User: The target is a DUF5133 domain-containing protein from Streptomyces: MLHPAEKTLRLLLARYADARAQHETAPTPATREAVEDLAYTLCVTTDTRSLTEALSAADRMLERHVTQRKHGTRRGRAHGATAAV

The starting antibody Fv, numbered sequentially along each chain, is: VH: EVQLLESGGGLVQPGGSLRLSCAASGFTFSKYNMSWVRQAPGKGLEWVSSIGYSGSSTYYADSVKGRFTISRDNSKNTLYLQMNSLRAEDTAVYYCARIDIDAANLTFYLDVWGQGTTVTVSS VL: QAVLTQPASLSASPGASASLTCTLRSGISVGGYSIYWYQQKPGSPPQYLLRYKSDSNKQQGSGVPSRFSGSKDASANAGILLISGLQSEDEADYYCMIRRGARAVFGGGTKLTVL

This is the structural model for those sequences.
């Protein structure tokens, strides 16, 4: 299983949070579809069955990236991975 | 060379079952999400089901939900579709397709397709 | 009510251009979607052609000639596949697709006849 790049994962989470906030504030069919598209993308990127699991997995993946930086920058871990698909 | 090869199609009566297989080669199968798409004779394309690269996530069209089960065995580089309670409207060529997703751009497309296997449901 | 509507057929001469439309249902705005295009020749599986969301967010499929291009007509709520310099091998069925969550939603297809 490939890890998604930290930058990609942070971008997805930010987009999800924004889409959810917009939908909660002013629900429309368009805002619902935006939330659903981002939820699906999070699931396939984290290889999980549900949004709840996807968010947990994303958090663990981001914690792993932070841990890697704390133990120093290694040449072999500087490059991000593309999203799984 | 990237290839997908479907098998397991045939003639079956309404209410019957079939299991389709899709053998993958030329790429790291376990890194890709996969899909089944069908095409009834003389008709257009209809998405049937998709599965995540580990097999943990599965998705179904409403027309097949509860009757069809998508699965994969990454150790055998094989995708499956178990079709139960078959109906005449399930008659189609069934294609196996590889999904390419760019998460940053939220893109989704079927970049490699198999040759298809034909399922005929008739009395 | 179909989510994506395509004309059933279109004819054009070799060397001319063909403009294939993919109209989204009322209530679904074309501006929010990438429109994916597939070509299918008789007896063969579909092949990916290209994706268009905007001029800055588009993708040509591998090996697909530059005479195939995508655009949108916002006033018609439609995605457009333009094929310029038509050749006989462009005679095929063409499908548009959008993603709605986990679902891939296809149009009904357009049969393009060249001559």

All structures here, and all verdicts on whether binding rises, falls or holds, are computed rather than measured.

Are heavy D100Y and L106N together likely to make the binder stickier toward the target?

Advisor: Yes, it is predicted to be stickier, and this design becomes the running best. In CDR-H3, D100 only grazes target V85, whereas Y100 packs against target A83. L106 rests on target L38 and T41, while the polar N106 just brushes target D37 and T41. The mutations come together, so neither can take the credit alone.

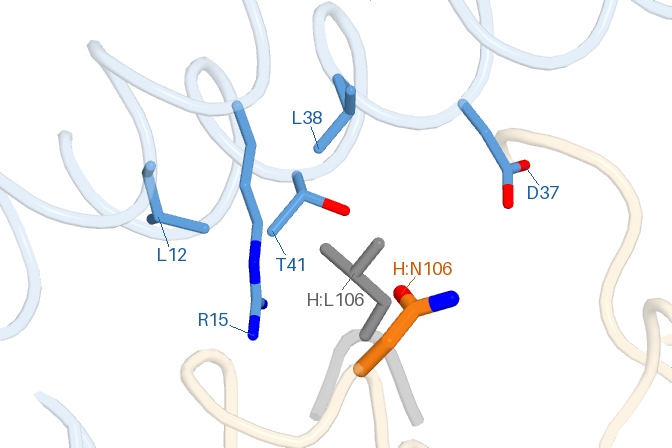
Heavy L106N, with the old side chain gray, the new one orange, and target L12, R15, D37, L38 and T41 blue. These views use one predicted model apiece and draw its polar contacts as dashes; the description keeps to bonds found in a majority of the models.

User: Is binding enhanced by the heavy S30R variant?

Advisor: No, predicted binding is essentially unaltered, so S30 stays. Serine and the much longer arginine both only skim target L2 from CDR-H1.

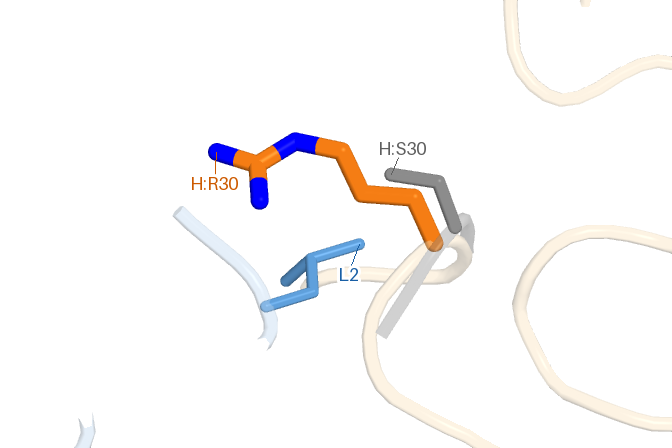
Heavy S30R beside target L2.

User: Does heavy Y59M confer improved recognition of the target?

Advisor: No, recognition is predicted to worsen. Y59 in CDR-H2 lies against target Y40, while methionine cannot be placed reliably. A flat ring probably suits this aromatic neighbor better than a flexible chain does.

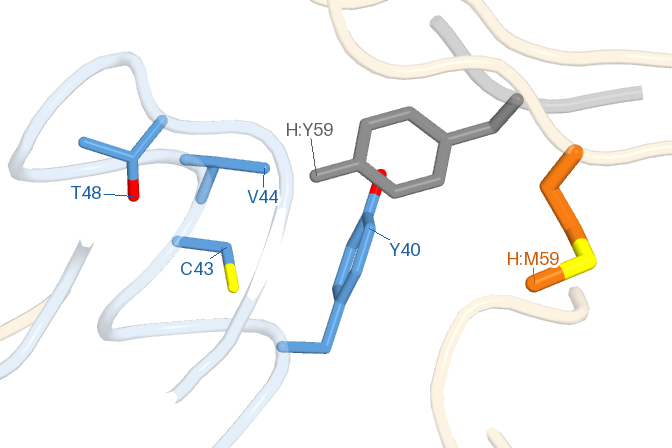
Heavy Y59M with target Y40, C43, V44 and T48.

User: Does heavy S54V compromise recognition?

Advisor: No, modelled recognition is about the same, and the running best stands. Valine keeps the backbone hydrogen bond from CDR-H2 to target D47 but trades serine's side-chain bond for packing. Heavy G55 gains a backbone bond to that aspartate, which may compensate.

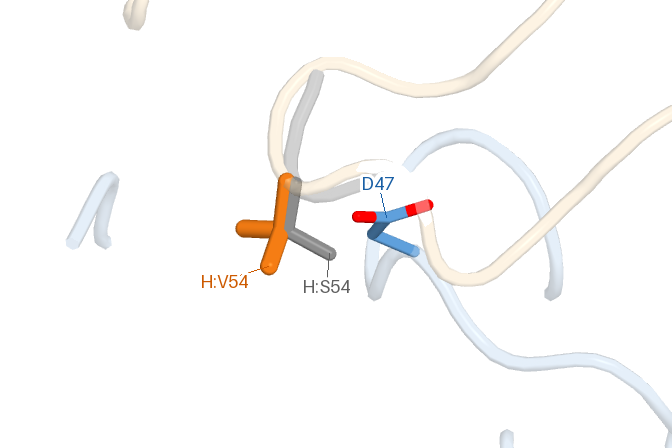
Heavy S54V beside target D47.

User: Does light A102T strengthen or weaken the complex?

Advisor: It is predicted to weaken it. Both residues sit against target Y40 from CDR-L3, so the contacts do not explain the loss. The branched, more polar threonine may fit the ring less comfortably.

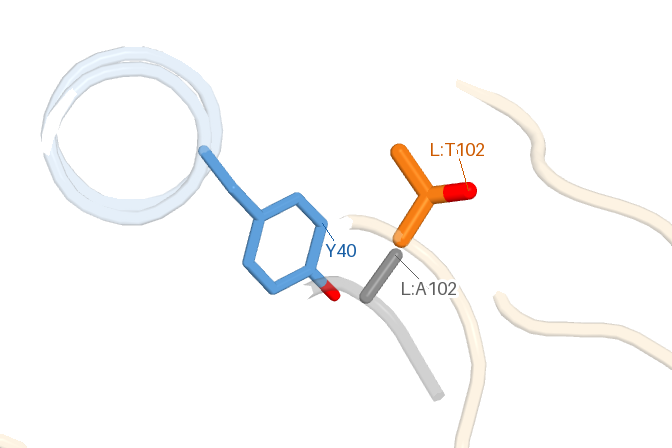
Light A102T beside target Y40.

User: What would you expect heavy N106K to do to binding strength, if anything?

Advisor: I would expect it to weaken binding. N106 lightly touches target D37 and T41, and lysine's placement is uncertain. Its positive charge might be unwelcome near target R15, though that is only an inference.

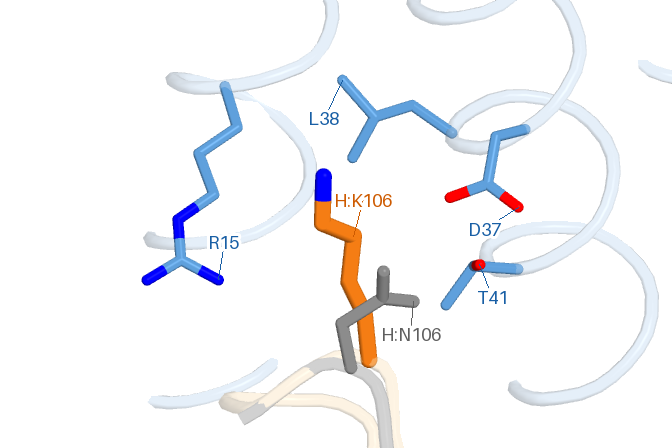
Heavy N106K with target R15, D37, L38 and T41.

User: Is light G101A likely to make the binder stickier?

Advisor: Yes, the prediction is a stickier binder, and the mutation joins the running best. This CDR-L3 position keeps its backbone hydrogen bond to target D37, while heavy S54 loses its backbone bond to target D47. Neither accounts for the gain, but alanine may steady the loop by restricting its backbone.

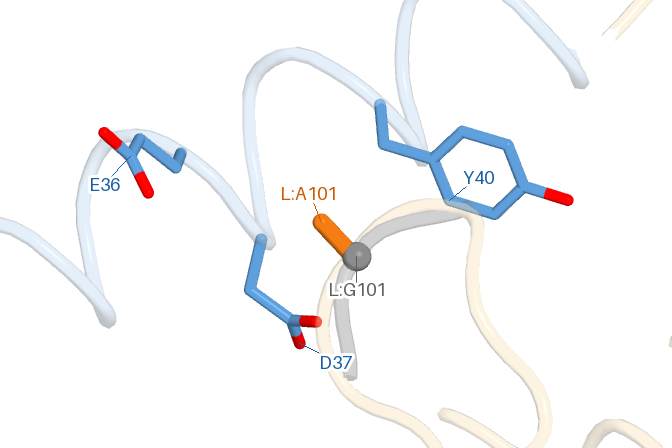
Light G101A with target E36, D37 and Y40.

User: Does the heavy F108H variant enhance binding?

Advisor: No, computed binding is essentially unaltered, so F108 remains in CDR-H3. Both rings press on target Y40 and T41. Histidine and heavy N106 each gain a hydrogen bond to target T41, and light A101 now meets target Y40. Light R99 loses its bond to that threonine, however, so the changes may cancel.

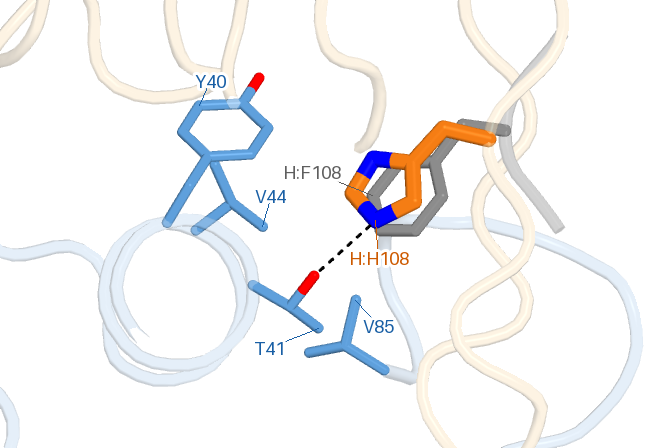
Heavy F108H with target Y40, T41, V44 and V85.

User: Does heavy S56G improve recognition?

Advisor: No, predicted recognition is unaffected, and S56 stays. Serine hydrogen-bonds to the backbone and side chain of target D47. Glycine uses its own backbone to reach target D47 and R49, and heavy S54 and S57 add backbone bonds to the aspartate. The CDR-H2 main chain seems able to stand in for the hydroxyl.

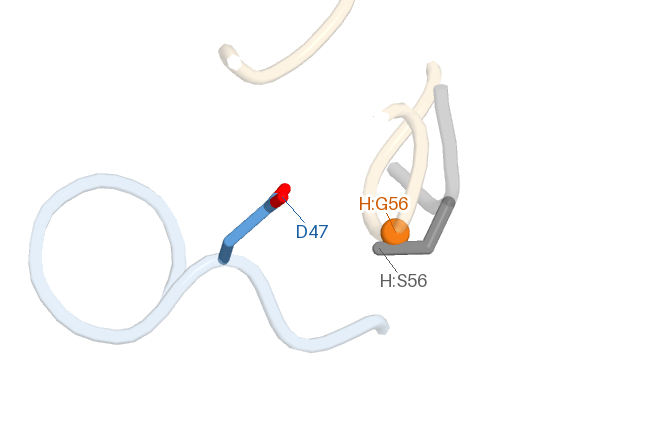
Heavy S56G beside target D47.

User: Does heavy Y100L compromise recognition?

Advisor: Yes, recognition is predicted to suffer. Y100 has no consistent target contact in the running best, while leucine grazes target A83 and heavy N106 gains a hydrogen bond to target T41. That leaves the loss unexplained, although tyrosine may help shape CDR-H3.

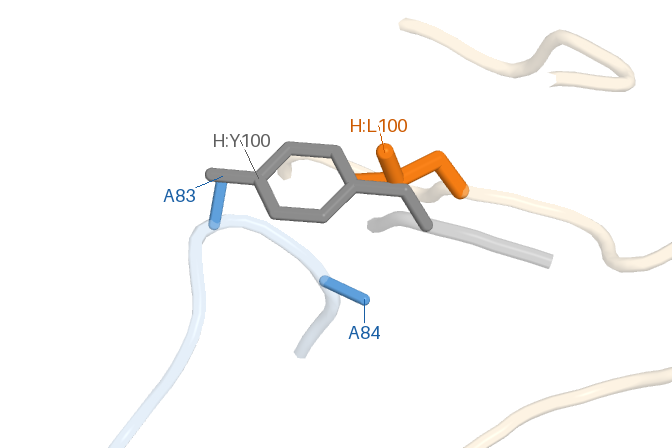
Heavy Y100L with target A83 and A84.

User: Do heavy N33F and S57W together strengthen or weaken the complex?

Advisor: They are predicted to weaken it greatly. N33 in CDR-H1 just reaches target V44, and S57 in CDR-H2 skims target D47, T48 and R49. Neither replacement can be positioned with confidence. There may be too little room for large rings, but either mutation or both could be responsible.

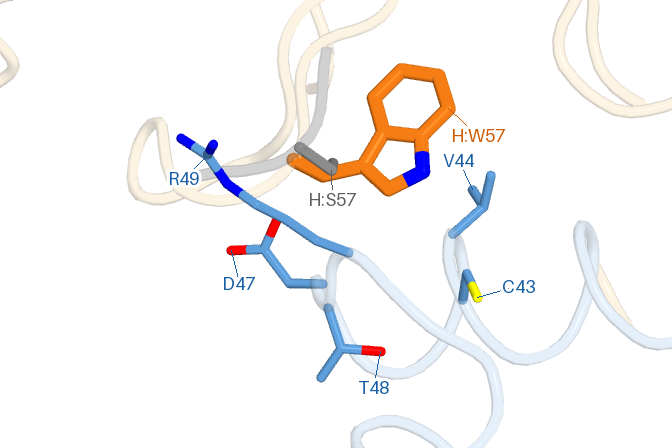
Heavy S57W with target C43, V44, D47, T48 and R49.

User: Is heavy I101L likely to make the binder stickier?

Advisor: No, it is expected to be less sticky. Isoleucine in CDR-H3 leans on target V85, whereas leucine meets target V44 instead. The two are alike in size and hydrophobicity, so the position of the branch probably matters.

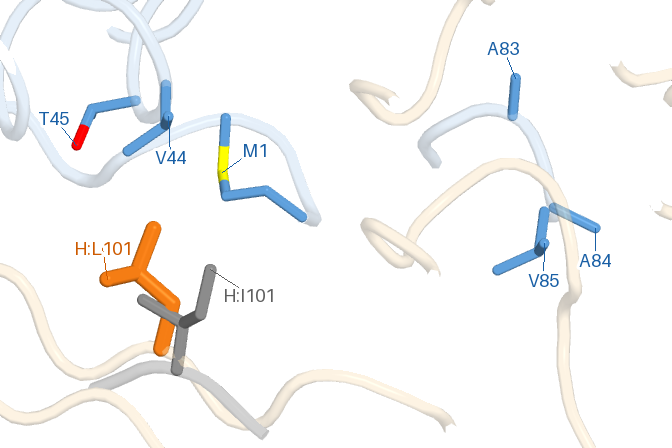
Heavy I101L with target M1, V44, T45, A83, A84 and V85.

User: Is binding enhanced by heavy S54N?

Advisor: No, modelled binding is essentially unaltered, and the running best holds. Asparagine preserves serine's side-chain hydrogen bond to target D47 and adds one from its backbone, with no evident benefit.

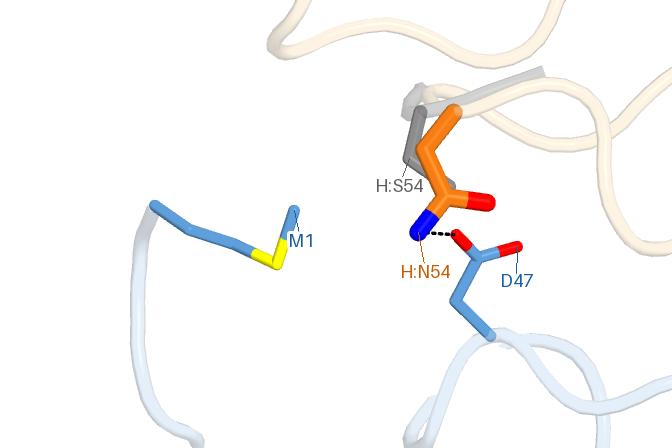
Heavy S54N with target M1 and D47.

User: Does light Y33F confer improved recognition?

Advisor: No, predicted recognition is unaffected, so tyrosine is kept in CDR-L1. Its hydrogen bond to target E33 gives way to phenylalanine packing on the same residue, suggesting that the hydroxyl is dispensable.

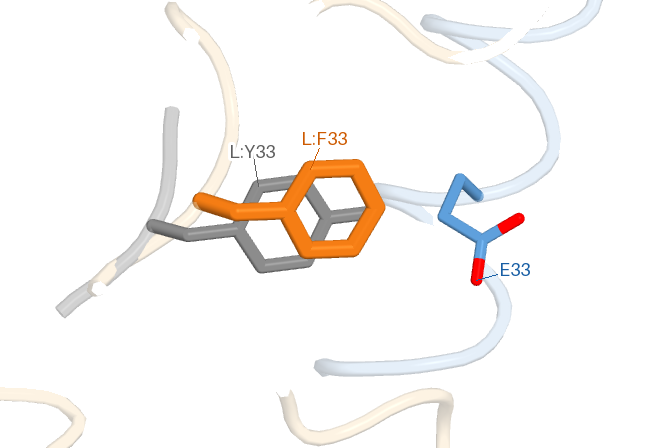
Light Y33F beside target E33.

User: Does heavy Y53H compromise recognition?

Advisor: No, computed recognition holds about level, and Y53 stays. The smaller ring retains the CDR-H2 contacts with target L2 and D47 but loses target A84. Heavy F108 picks up packing against target V44, perhaps making up the difference.

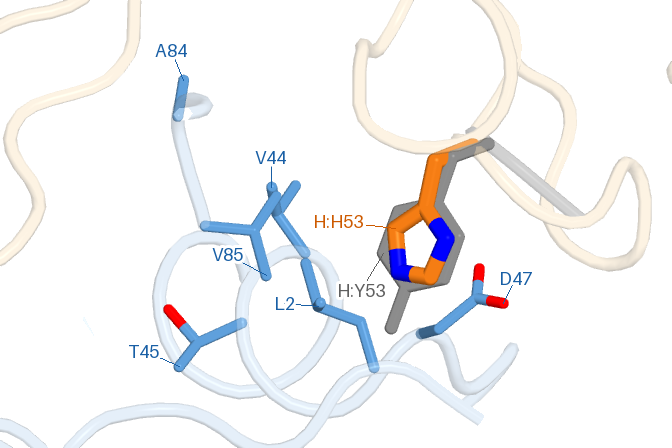
Heavy Y53H with target L2, V44, T45, D47, A84 and V85.

User: Does heavy S54G strengthen or weaken the complex?

Advisor: It is predicted to strengthen it, and this design becomes the running best. Serine's side-chain hydrogen bond to target D47 is replaced by backbone bonds from heavy G54, G55 and S56. Heavy Y53 also bonds to the backbone of target T45, while light R99 loses its bond to target T41. Glycine may let the loop curl around the aspartate more easily than serine, valine or asparagine does.

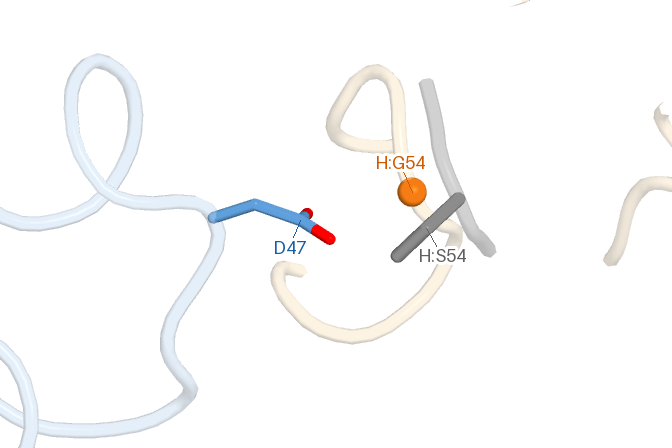
Heavy S54G beside target D47.

User: What effect, if any, would you expect light A101K to have on binding strength?

Advisor: Weaker binding is expected. Lysine packs against target E36 and forms a salt bridge with it, and light R99 gains another with target D37. But alanine's backbone hydrogen bond to target D37 disappears, as does the packing of heavy F108 on target Y40. Those losses seem to outweigh the new charge pairs.

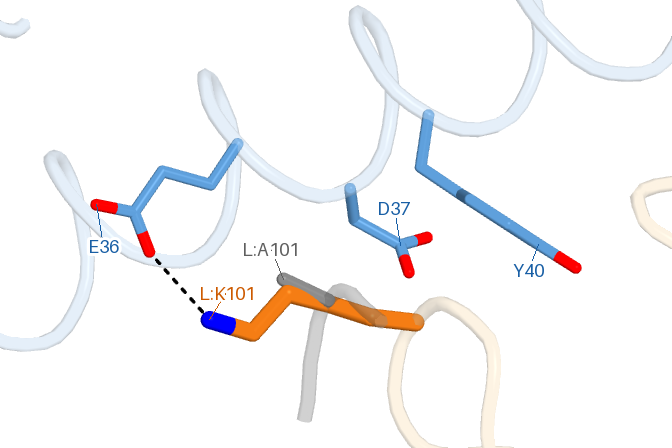
Light A101K with target E36, D37 and Y40.

User: Is heavy T58I likely to make the binder stickier?

Advisor: Yes, it is predicted to be stickier, and the mutation is carried forward. Neither residue makes a lasting contact with the target, so the contacts offer no explanation. Isoleucine might act indirectly by supporting CDR-H2.

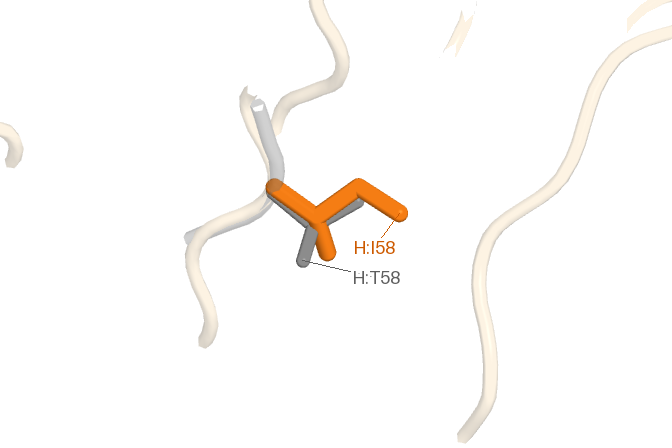
Heavy T58I, with no target residue close enough to be drawn.

User: Which design comes out best overall?

Advisor: The one combining heavy S54G, T58I, D100Y and L106N with light G101A, which is predicted to bind far better than the start: VH: EVQLLESGGGLVQPGGSLRLSCAASGFTFSKYNMSWVRQAPGKGLEWVSSIGYGGSSIYYADSVKGRFTISRDNSKNTLYLQMNSLRAEDTAVYYCARIYIDAANNTFYLDVWGQGTTVTVSS VL: QAVLTQPASLSASPGASASLTCTLRSGISVGGYSIYWYQQKPGSPPQYLLRYKSDSNKQQGSGVPSRFSGSKDASANAGILLISGLQSEDEADYYCMIRRAARAVFGGGTKLTVL

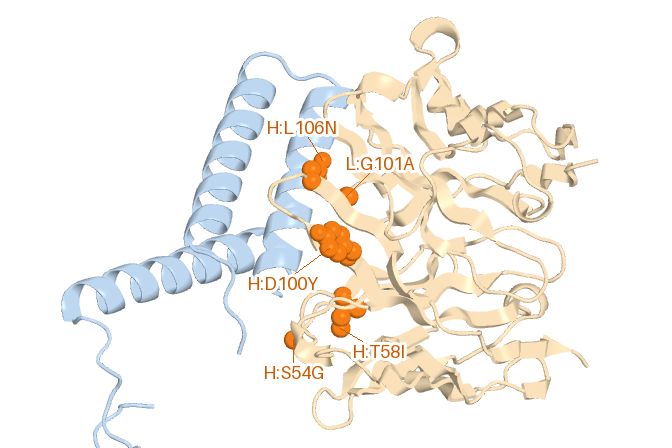
The whole final complex, with the target pale blue, the binder pale orange and the side chains that differ from the start as orange spheres.

User: What does this target want from a binder?

Advisor: The predictions favor a confidently modelled interface built around target D47 and Y40. The aspartate takes backbone hydrogen bonds from heavy residues 54 to 57, with glycine preferred at 54. The tyrosine, on a helix, is surrounded by heavy Y59 and F108 and light R99 and A102. Rings suit those heavy positions, with histidine tolerated at 108, and alanine is favored at both light 102 and light 101, whose backbone holds target D37.

Further out, light R100 pairs with target E33, heavy K31 and Y53 cover the target's N-terminus, and heavy A103 and A104 meet target L12 and R15. Heavy 53 and light 33 each accept another ring. Heavy I58, Y100 and I101 are favored despite lacking firm contacts in the final model.

The predictions argue against lysine at heavy 106 or light 101, leucine at heavy 100 or 101, methionine at heavy 59, threonine at light 102, and especially large aromatics at heavy 33 and 57 together. They favor preserving the packing around target Y40 over adding salt bridges at its expense.